An isoleucine on a surface loop is the landmark of this site on flagellar protein FlbD, from an unclassified Eubacteriales bacterium. It shares the site with a leucine-bearing loop and a glutamate-rich helix.

The target sequence, which may be one domain of the protein: MIELTKLNLEKFYMNSDLIEIIEQMPDTLITMTTGKKYYAIETPDEIIGEIKEYKKELIENTGELYVKKELKKPKNEDANKTKKRKSEE

The starting design, an 85-residue minibinder: SNAMMAEKLMEVVLTMAARQFVRKGYDLNSPDADRVARDLMNEVLNRQSFNPYIPAVVIRRVRRELENYGPELAAEVKRMARAMQ

The two are predicted to dock like this:
């Protein structure tokens, strides 16, 4: 999900995987794969930047998890503590 | 109310300027960081002058705030940008 801003300055969250077309007219018009259309104050470049940062976060979190598994294979101690701690937040 | 909208627009200006600062890779420790932050805030605000949902009086109020409190607002943009990194 990415955070965007309506023309009236109210925030909303959008599933960026469902974006089909981004146009600037001169406000940004986002057409979803469903055909629904949304205006935003963010420029197309800003929206693309947010999508890239969102995808980078997903990759880094996946890479971080992968790196932790690779580095911790010979040490079960950290893996154990991680499993025990997932019960509550 | 125009006061509520001006507050929202200021928050938008600060937040979007901070995002642009990070995305464009500007250096928070550069002697130019304050000037860059102020330029980004003005760029965001200038785009909103064409927004039909924002009264001209609200644009003018926020622009006056950027002029009067530029250093303080630049510091806030830098703080927000640092938190995003």
């Amino acid at each position: 999900m990415i955070e965007l801003t309506k023309l009236n300055l109210e925030k909303f969250y959008m599933n960026s995987d469902l974006i089909e077309i981004i146009e600037q007219m001169p406000d940004t018009l986002i057409t979803m794969t469903t055909g629904k259309k949304y205006y935003a104050i963010e420029t197309p470049d800003e929206i693309i930047g947010e999508i890239k940062e969102y995808k980078k976060e997903l990759i880094e979190n996946t890479g971080e998890l992968y790196v932790k598994k690779e580095l911790k294979k010979p040490k079960n101690e950290d893996a154990n503590k991680t499993k025990k701690r997932k019960s509550e937040e | 109310s125009n006061a509520m909208m001006a507050e929202k627009l200021m928050e938008v200006v600060l937040t979007m300027a901070a995002r642009q600062f990070v995305r464009k890779g500007y250096d928070l420790n550069s002697p130019d960081a304050d000037r860059v932050a102020r330029d980004l805030m003005n760029e965001v605000l200038n785009r909103q002058s064409f927004n039909p949902y924002i009264p001209a009086v609200v644009i003018r109020r926020v622009r006056r705030e950027l002029e009067n409190y530029g250093p303080e607002l630049a510091a806030e943009v830098k703080r927000m940008a640092r938190a995003m990194q």

All structures and outcomes here are computed rather than measured, so read every effect on binding as a prediction.

That isoleucine is target Ile41, and binder Val12, Met16 and Gln48 initially rest against it. Binder Lys8, Leu9 and Ile54 gather around target Leu9, while binder Arg19 and Arg47 pair with target glutamates. Mutations are always in the binder, and each trial starts from the working design, meaning the best one so far.

## Trial 1: Lys8Leu + Arg47Lys

Lys8, in helix 1, lies against target Leu9 and forms a salt bridge with Glu10. Arg47, in helix 2, touches target Thr43 and pairs with Glu46. The double mutation likely disfavors complex formation, so the starting design stays.

No reliable pose emerges. Leucine cannot form a salt bridge, and lysine has less reach and fewer hydrogen-bond donors than arginine, so either change could be responsible.

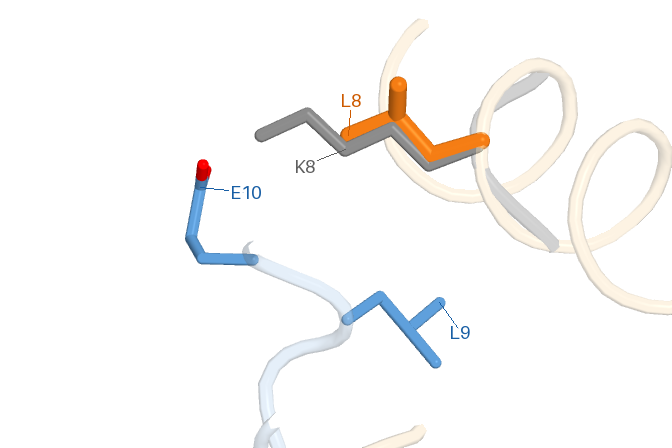
Lys8Leu overlaid on the earlier pose near target Leu9 and Glu10, with the old side chain gray, the new one orange and target residues blue. The close-ups each come from a single predicted structure, whose polar contacts are dashed; the text follows the consensus of the predictions, so the two can differ.

## Trial 2: Met16Leu + Glu67Pro

Met16, in helix 1, sits against target Ile41 and Glu42, while Glu67, in helix 3, has no lasting target contact. The predicted outcome for engagement of the target is an improvement, and this becomes the working design.

Leu16 keeps the same partners, Pro67 stays off the interface, and binder Met84 now meets target Glu53. Leucine may fit with less loss of flexibility than methionine, or proline may adjust helix 3. The two effects cannot be separated.

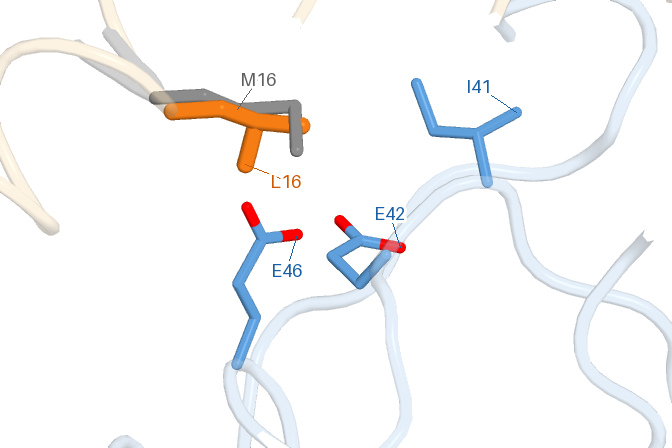
Met16Leu beside target Ile41, Glu42 and Glu46.

## Trial 3: Val12Glu + Gln85Arg

Val12, in helix 1, nestles against target Thr5 and Ile41, and the terminal Gln85 only grazes target Glu60. Under this variant, interaction with the target is expected to be strongly disfavored, and it is dropped.

The binder cannot be placed with confidence. A plausible cause is the cost of pushing a larger, charged side chain against nonpolar Ile41, though Arg85 may contribute.

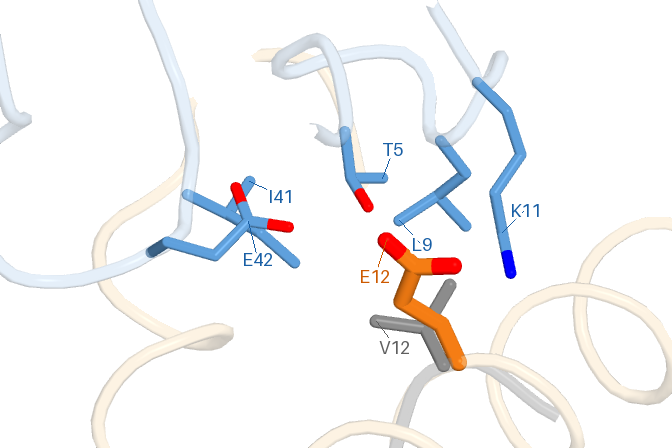
Val12Glu overlaid on the earlier pose, with target Thr5, Leu9 and Ile41.

## Trial 4: Arg47Asn + Gln85His

Arg47 spans target Thr43 and Glu46, whereas Gln85 just brushes target Glu60. These mutations likely disfavor complex formation by a wide margin, so the working design stands.

The modeled pose is uncertain. Short, neutral asparagine cannot reproduce the salt bridge to Glu46, which seems a likelier explanation than the change at the chain's end.

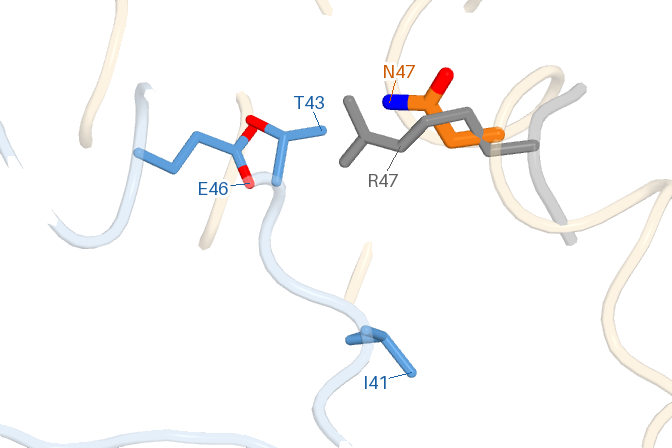
Arg47Asn near target Ile41, Thr43 and Glu46.

## Trial 5: Val12Glu + Arg23Leu

Val12 contacts target Thr5 and Ile41, and Arg23, farther along helix 1, lies over target Gly49. The computed outcome for engagement is a large loss, and neither mutation is kept.

There is no dependable pose to inspect. Val12Glu has now fared badly with two different companions, which suggests that this spot rejects a carboxylate and leaves the effect of Leu23 unknown.

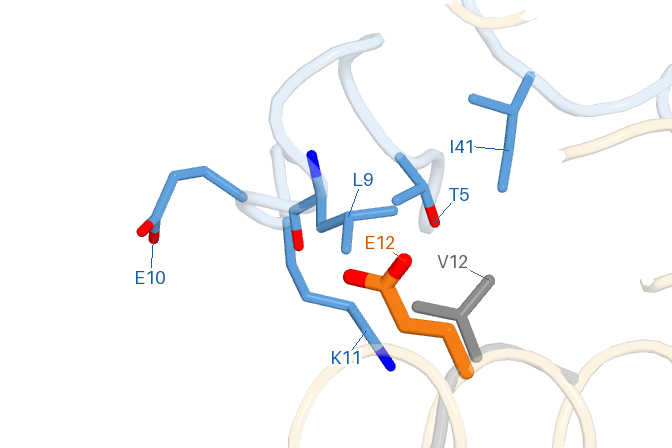
Val12Glu superimposed on the earlier pose among target Thr5, Lys11 and Ile41.

## Trial 6: Lys8Asn + Arg19Asn

Lys8 touches target Leu9 and pairs with Glu10, while Arg19, in helix 1, bridges target Glu3 and Glu50. With asparagine at both positions, interaction is predicted to be strongly disfavored. The working design is unchanged.

Asn8 still touches target Leu9 but has no salt bridge, Asn19 merely skims target Glu53, and binder Leu16 loses target Ile41. Removing positive charges that face so acidic a surface probably accounts for the drop.

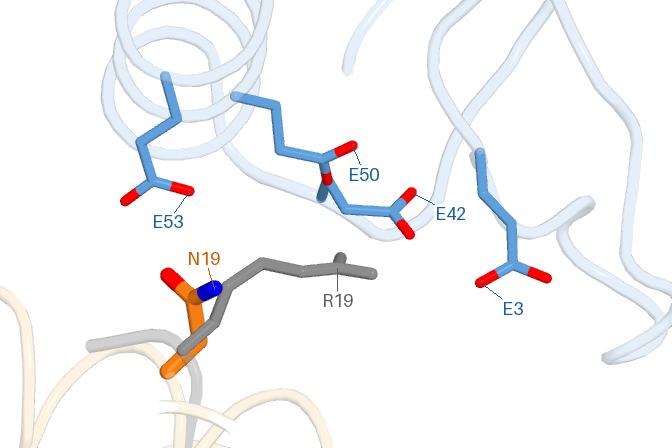
Arg19Asn with target Glu3, Glu42, Glu50 and Glu53.

## Trial 7: Ile54Glu + Met84Arg

Ile54, in a binder loop, leans on target Leu9, and Met84, in helix 3, on target Glu53. The pair likely leaves complex formation about unaffected and is not adopted.

Glu54 still meets target Leu9, and Arg84 forms a salt bridge with Glu53. Binder Arg19 and Arg23 gain bridges to target Glu42 and Asp45 respectively, while binder Val12 shifts from target Ile41 toward Leu9. The added charge pairing may be offset by poorer nonpolar packing.

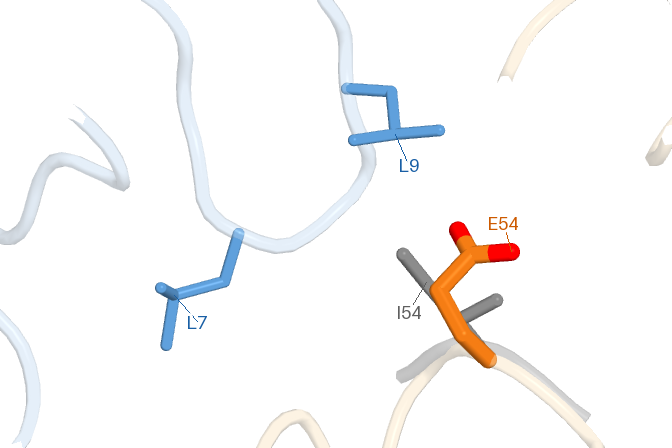
Ile54Glu next to target Leu7 and Leu9.

## Trial 8: Leu16Met + Asn46Asp

Leu16 rests on target Ile41 and Glu42, and Asn46, in helix 2, makes no consistent contact. The modeled outcome for engagement is a loss, so both stay as they are.

Met16 touches the same residues, Asp46 remains off the interface, and binder Arg23 even gains a bridge to target Glu53. The contacts do not explain the result. It fits a preference for leucine at 16, as in trial 2, but extra negative charge could also hurt.

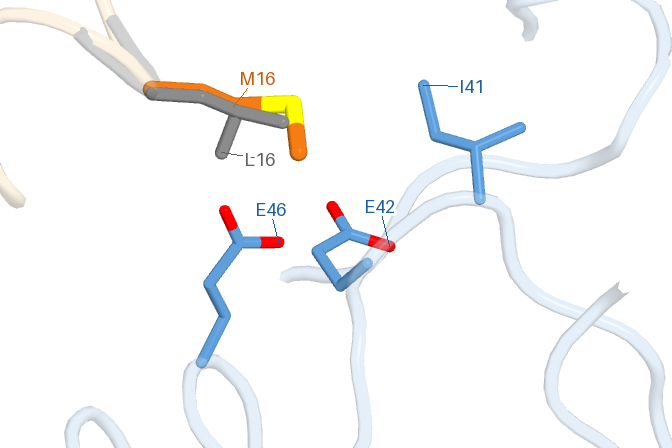
Leu16Met near target Ile41, Glu42 and Glu46, with the old binder overlaid on the new pose.

## Trial 9: Lys8His + Ile54Trp

Lys8 and Ile54 both contact target Leu9, and the lysine also pairs with target Glu10. Under this variant, interaction is expected to be heavily disfavored, and it is set aside.

No trustworthy pose results. Two rigid rings may crowd target Leu9, and a mostly neutral histidine would be a poor partner for Glu10.

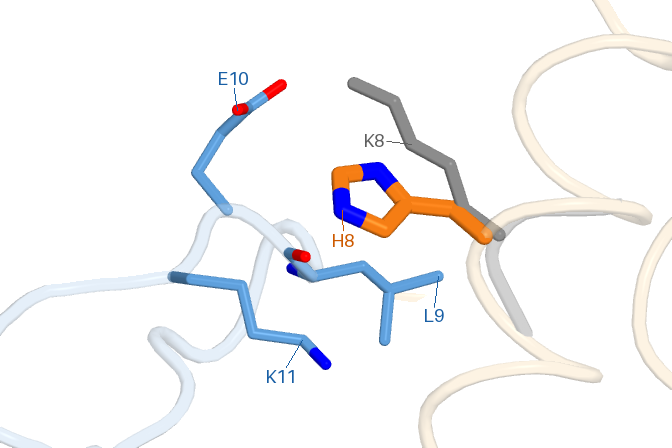
Lys8His overlaid on the earlier pose beside target Leu9, Glu10 and Lys11.

## Trial 10: Met5Trp + Arg19Val

Met5, early in helix 1, hardly reaches target Leu9, while Arg19 links target Glu3 and Glu50. This combination likely disfavors complex formation severely, and the working design holds.

The binder's placement is unresolved. Valine has neither the charge nor the length to serve those glutamates, which would echo trial 6, although the bulky tryptophan could add to the damage.

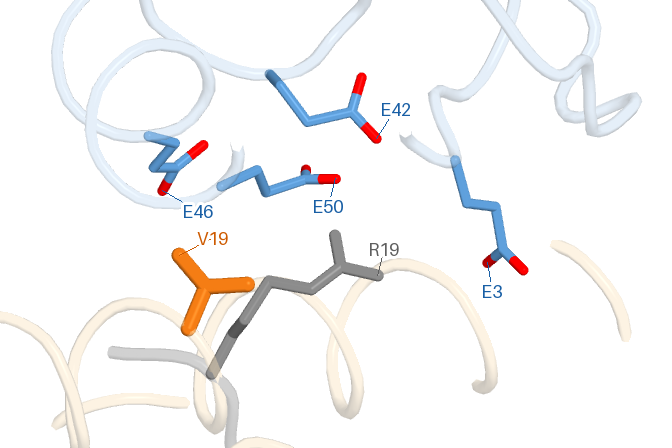
Arg19Val overlaid on the earlier pose, facing target Glu3, Glu42, Glu46 and Glu50.

## Trial 11: Arg19Lys + Ile54Phe

Arg19 pairs with target Glu3 and Glu50, and Ile54 sits on target Leu9. The predicted result for engagement is a loss, so the variant is not carried forward.

The binder adopts a different pose, with Lys19 touching target Ile41 and bridging to Glu46, and Phe54 against target Asn8. Charge alone may be insufficient at 19, since arginine's broad guanidinium group is better at joining several carboxylates. The phenyl ring could also drive the shift.

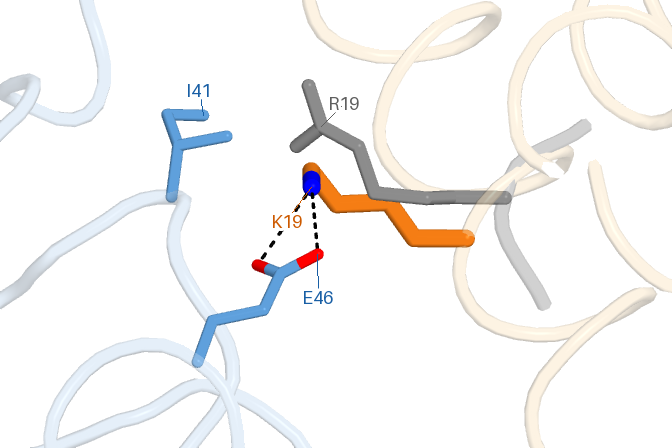
Arg19Lys with target Ile41 and Glu46, the old binder superimposed on the new pose.

## Trial 12: Leu16His + Gln20Arg

Leu16 covers target Ile41 and Glu42, and Gln20, a helical turn away, lightly touches target Glu46. With these mutations, interaction is computed to be strongly disfavored, and both are discarded.

No convincing pose is found. Polar histidine probably covers Ile41 less well than leucine, and any attraction between Arg20 and the target's acids fails to rescue the pair.

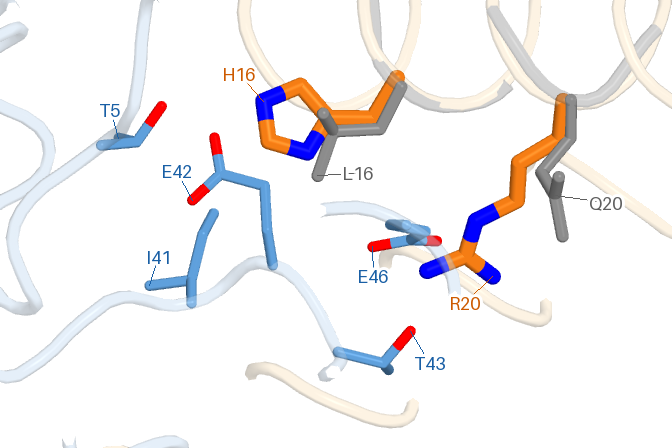
Leu16His + Gln20Arg overlaid on the earlier pose near target Ile41, Glu42 and Glu46.

## Trial 13: Leu16Arg + Val36Ala

Leu16 lies against target Ile41 and Glu42, while Val36, in helix 2, has no regular target partner. The change likely disfavors complex formation greatly, leaving the working design in place.

The pose is again uncertain. Even beside an acidic residue, position 16 appears to need a nonpolar side chain for Ile41. Alanine at 36 might also weaken the binder's own packing.

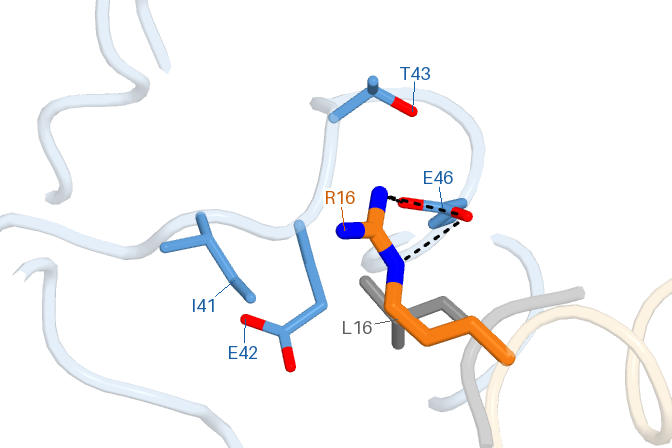
Leu16Arg among target Ile41, Glu42, Thr43 and Glu46.

## Trial 14: Arg19Met + Ile54Tyr

Arg19 holds target Glu3 and Glu50, and Ile54 adjoins target Leu9. The expected outcome for engagement is a large loss, and neither mutation is retained.

The model offers no secure pose. Methionine keeps much of arginine's length without its charge, again pointing to the salt bridges. However, every aromatic tried at 54 also appears in a losing variant, so the blame may be shared.

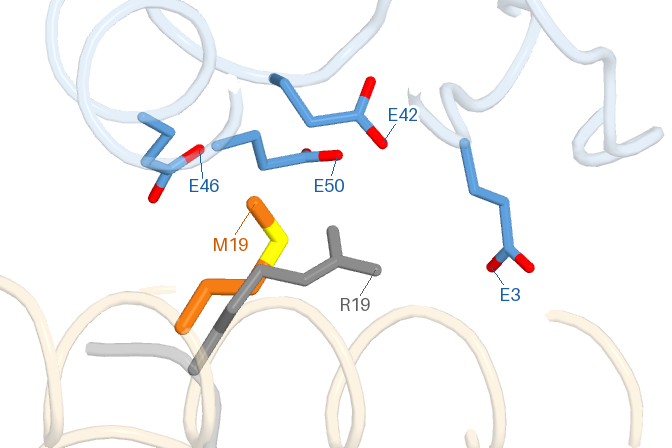
Arg19Met superimposed on the earlier pose with target Glu3, Glu42, Glu46 and Glu50.

## Trial 15: Glu11Asp + Phe50His

Binder Glu11, in helix 1, only brushes target Lys11, and the binder's loop residue Phe50 has no stable contact. Under this variant, interaction is predicted to be favored, and it becomes the working design.

Asp11 forms a salt bridge with target Lys11, binder Arg23 gains one with target Asp45, and His50 stays off the interface. The shorter acid may position its charge better, though an indirect effect of His50 is possible.

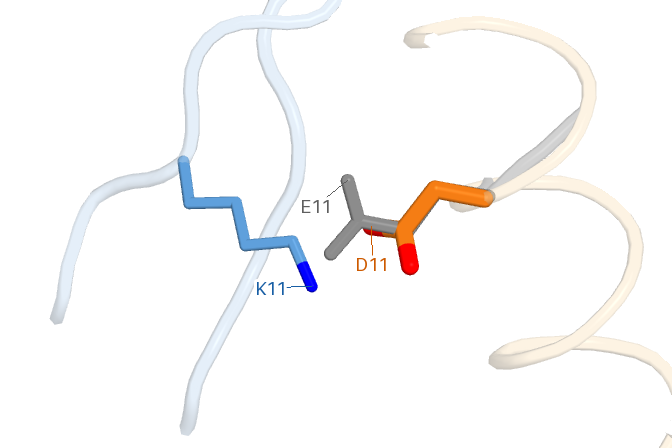
Glu11Asp opposite target Lys11.

## Trial 16: Gln48Ile + Tyr53Ser

Gln48, in helix 2, touches target Ile41, and Tyr53, in the following loop, lies across target Leu7 and Asn8. Together the mutations likely disfavor complex formation, and they are dropped.

Ile48 still meets Ile41, but Ser53 scarcely reaches Leu7. Binder Gln20 gains a hydrogen bond to target Glu46, while binder Arg23 loses its bridge to target Asp45. Losing the tyrosine ring's broad contact is the simplest explanation.

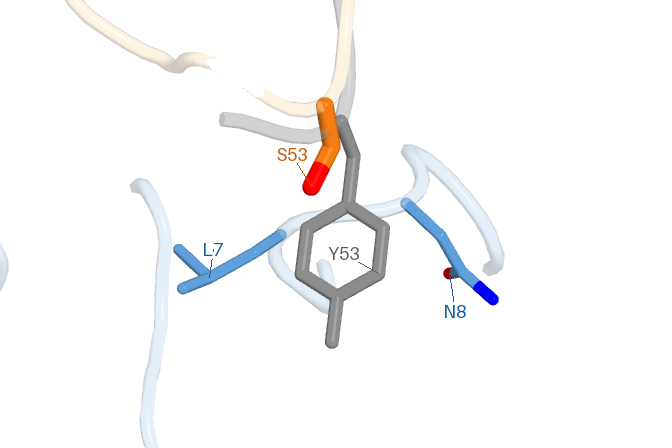
Tyr53Ser beside target Leu7 and Asn8.

## Trial 17: Arg19Ser + Arg47Asn

Arg19 bridges target Glu3 and Glu50. Arg47 pairs with target Glu46, touches Thr43 and hydrogen-bonds to the Ile41 backbone. The computed effect on engagement is a large loss, so both arginines stay.

Ser19 has no persistent contact, and Asn47 only grazes Thr43. Binder Asp11 and Arg23 lose their salt bridges and Val12 leaves target Thr5, although binder Gln20 gains a hydrogen bond to Glu46. Such widespread losses suggest that one or both arginines help seat the whole interface.

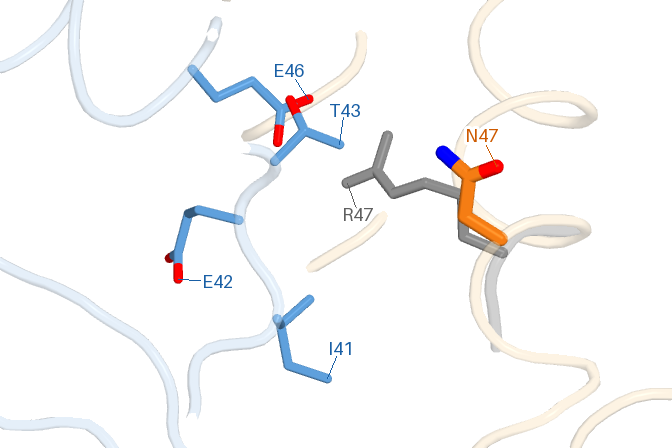
Arg47Asn with target Ile41, Glu42, Thr43 and Glu46.

## Trial 18: Val22Leu + Met84Arg

Val22, in helix 1, has no sustained target contact, and Met84 now only skims target Glu53 and Glu60. With this pair, interaction is expected to be favored, making it the working design.

Arg84 lies against Glu53 and forms a salt bridge with it, binder Arg19 adds a bridge to target Glu42, and Leu22 remains off the interface. The same bridges appear in trial 7, so Arg84 may offer a benefit that Glu54 cancels there. Leu22 could also help from within the binder.

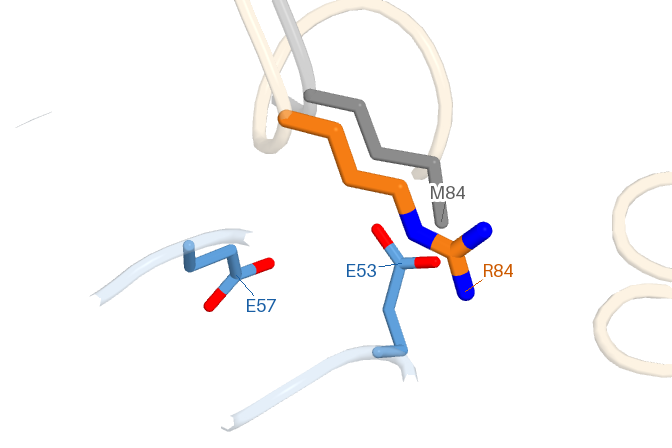
Met84Arg near target Glu53 and Glu57.

## Trial 19: Val12Thr + His50Gly

Val12 fits against target Thr5 and Ile41, while His50 has no steady partner. These mutations likely leave complex formation essentially unaffected, and the working design is kept.

Thr12 makes only glancing contact with target Thr5, Leu9, Lys11 and Ile41, and Gly50 stays off the interface. Threonine is neutral and shaped like valine, which may explain why it is tolerated where glutamate seems not to be.

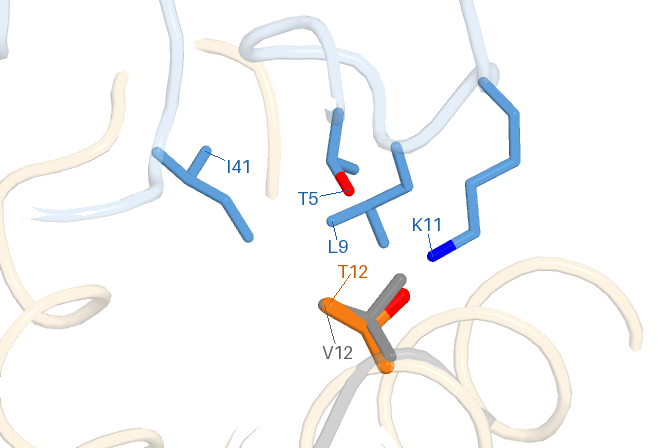
Val12Thr among target Thr5, Leu9, Lys11 and Ile41.

## The final design and what the predictions favor

The best design overall comes from trial 18: SNAMMAEKLMDVVLTLAARQFLRKGYDLNSPDADRVARDLMNEVLNRQSHNPYIPAVVIRRVRRELPNYGPELAAEVKRMARARQ

It carries Glu11Asp + Met16Leu + Val22Leu + Phe50His + Glu67Pro + Met84Arg. It is predicted to engage FlbD far better than the starting design, and its interface is modeled with confidence.

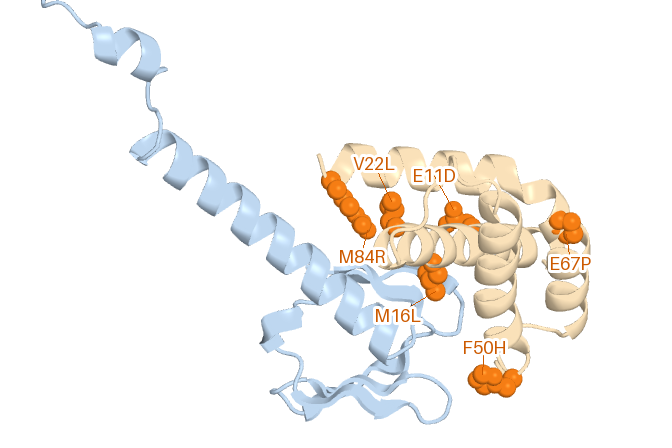
The final complex, with the target pale blue, the binder pale orange and side chains that differ from the start as orange spheres.

Because the mutations come in pairs, preferences at single positions are inferences. Around target Ile41, the predictions favor a small, neutral, branched residue at binder position 12 and leucine at 16, with Gln48 alongside. On the target's Leu7 to Leu9 loop, they favor keeping binder Tyr53 for its broad ring and Lys8, Leu9 and Ile54 for their aliphatic contact. Binder Asn51, never varied, hydrogen-bonds to the target's Leu7 backbone.

Facing the acidic surface, the predictions favor arginines: binder Arg19 for target Glu3, Glu42 and Glu50, Arg47 for target Glu46, and probably Arg84 for target Glu53. The salt bridges of binder Lys8 and Asp11 look less central, as neither persists in the final model.

The changes to avoid, by these predictions, are glutamate at 12, histidine or arginine at 16, a small residue at 53, aromatics at 54, and the replacements tried for Lys8, Arg19 and Arg47. This target appears to want compact nonpolar packing on Ile41 and the leucine loop, with arginines placed where they can reach its glutamates.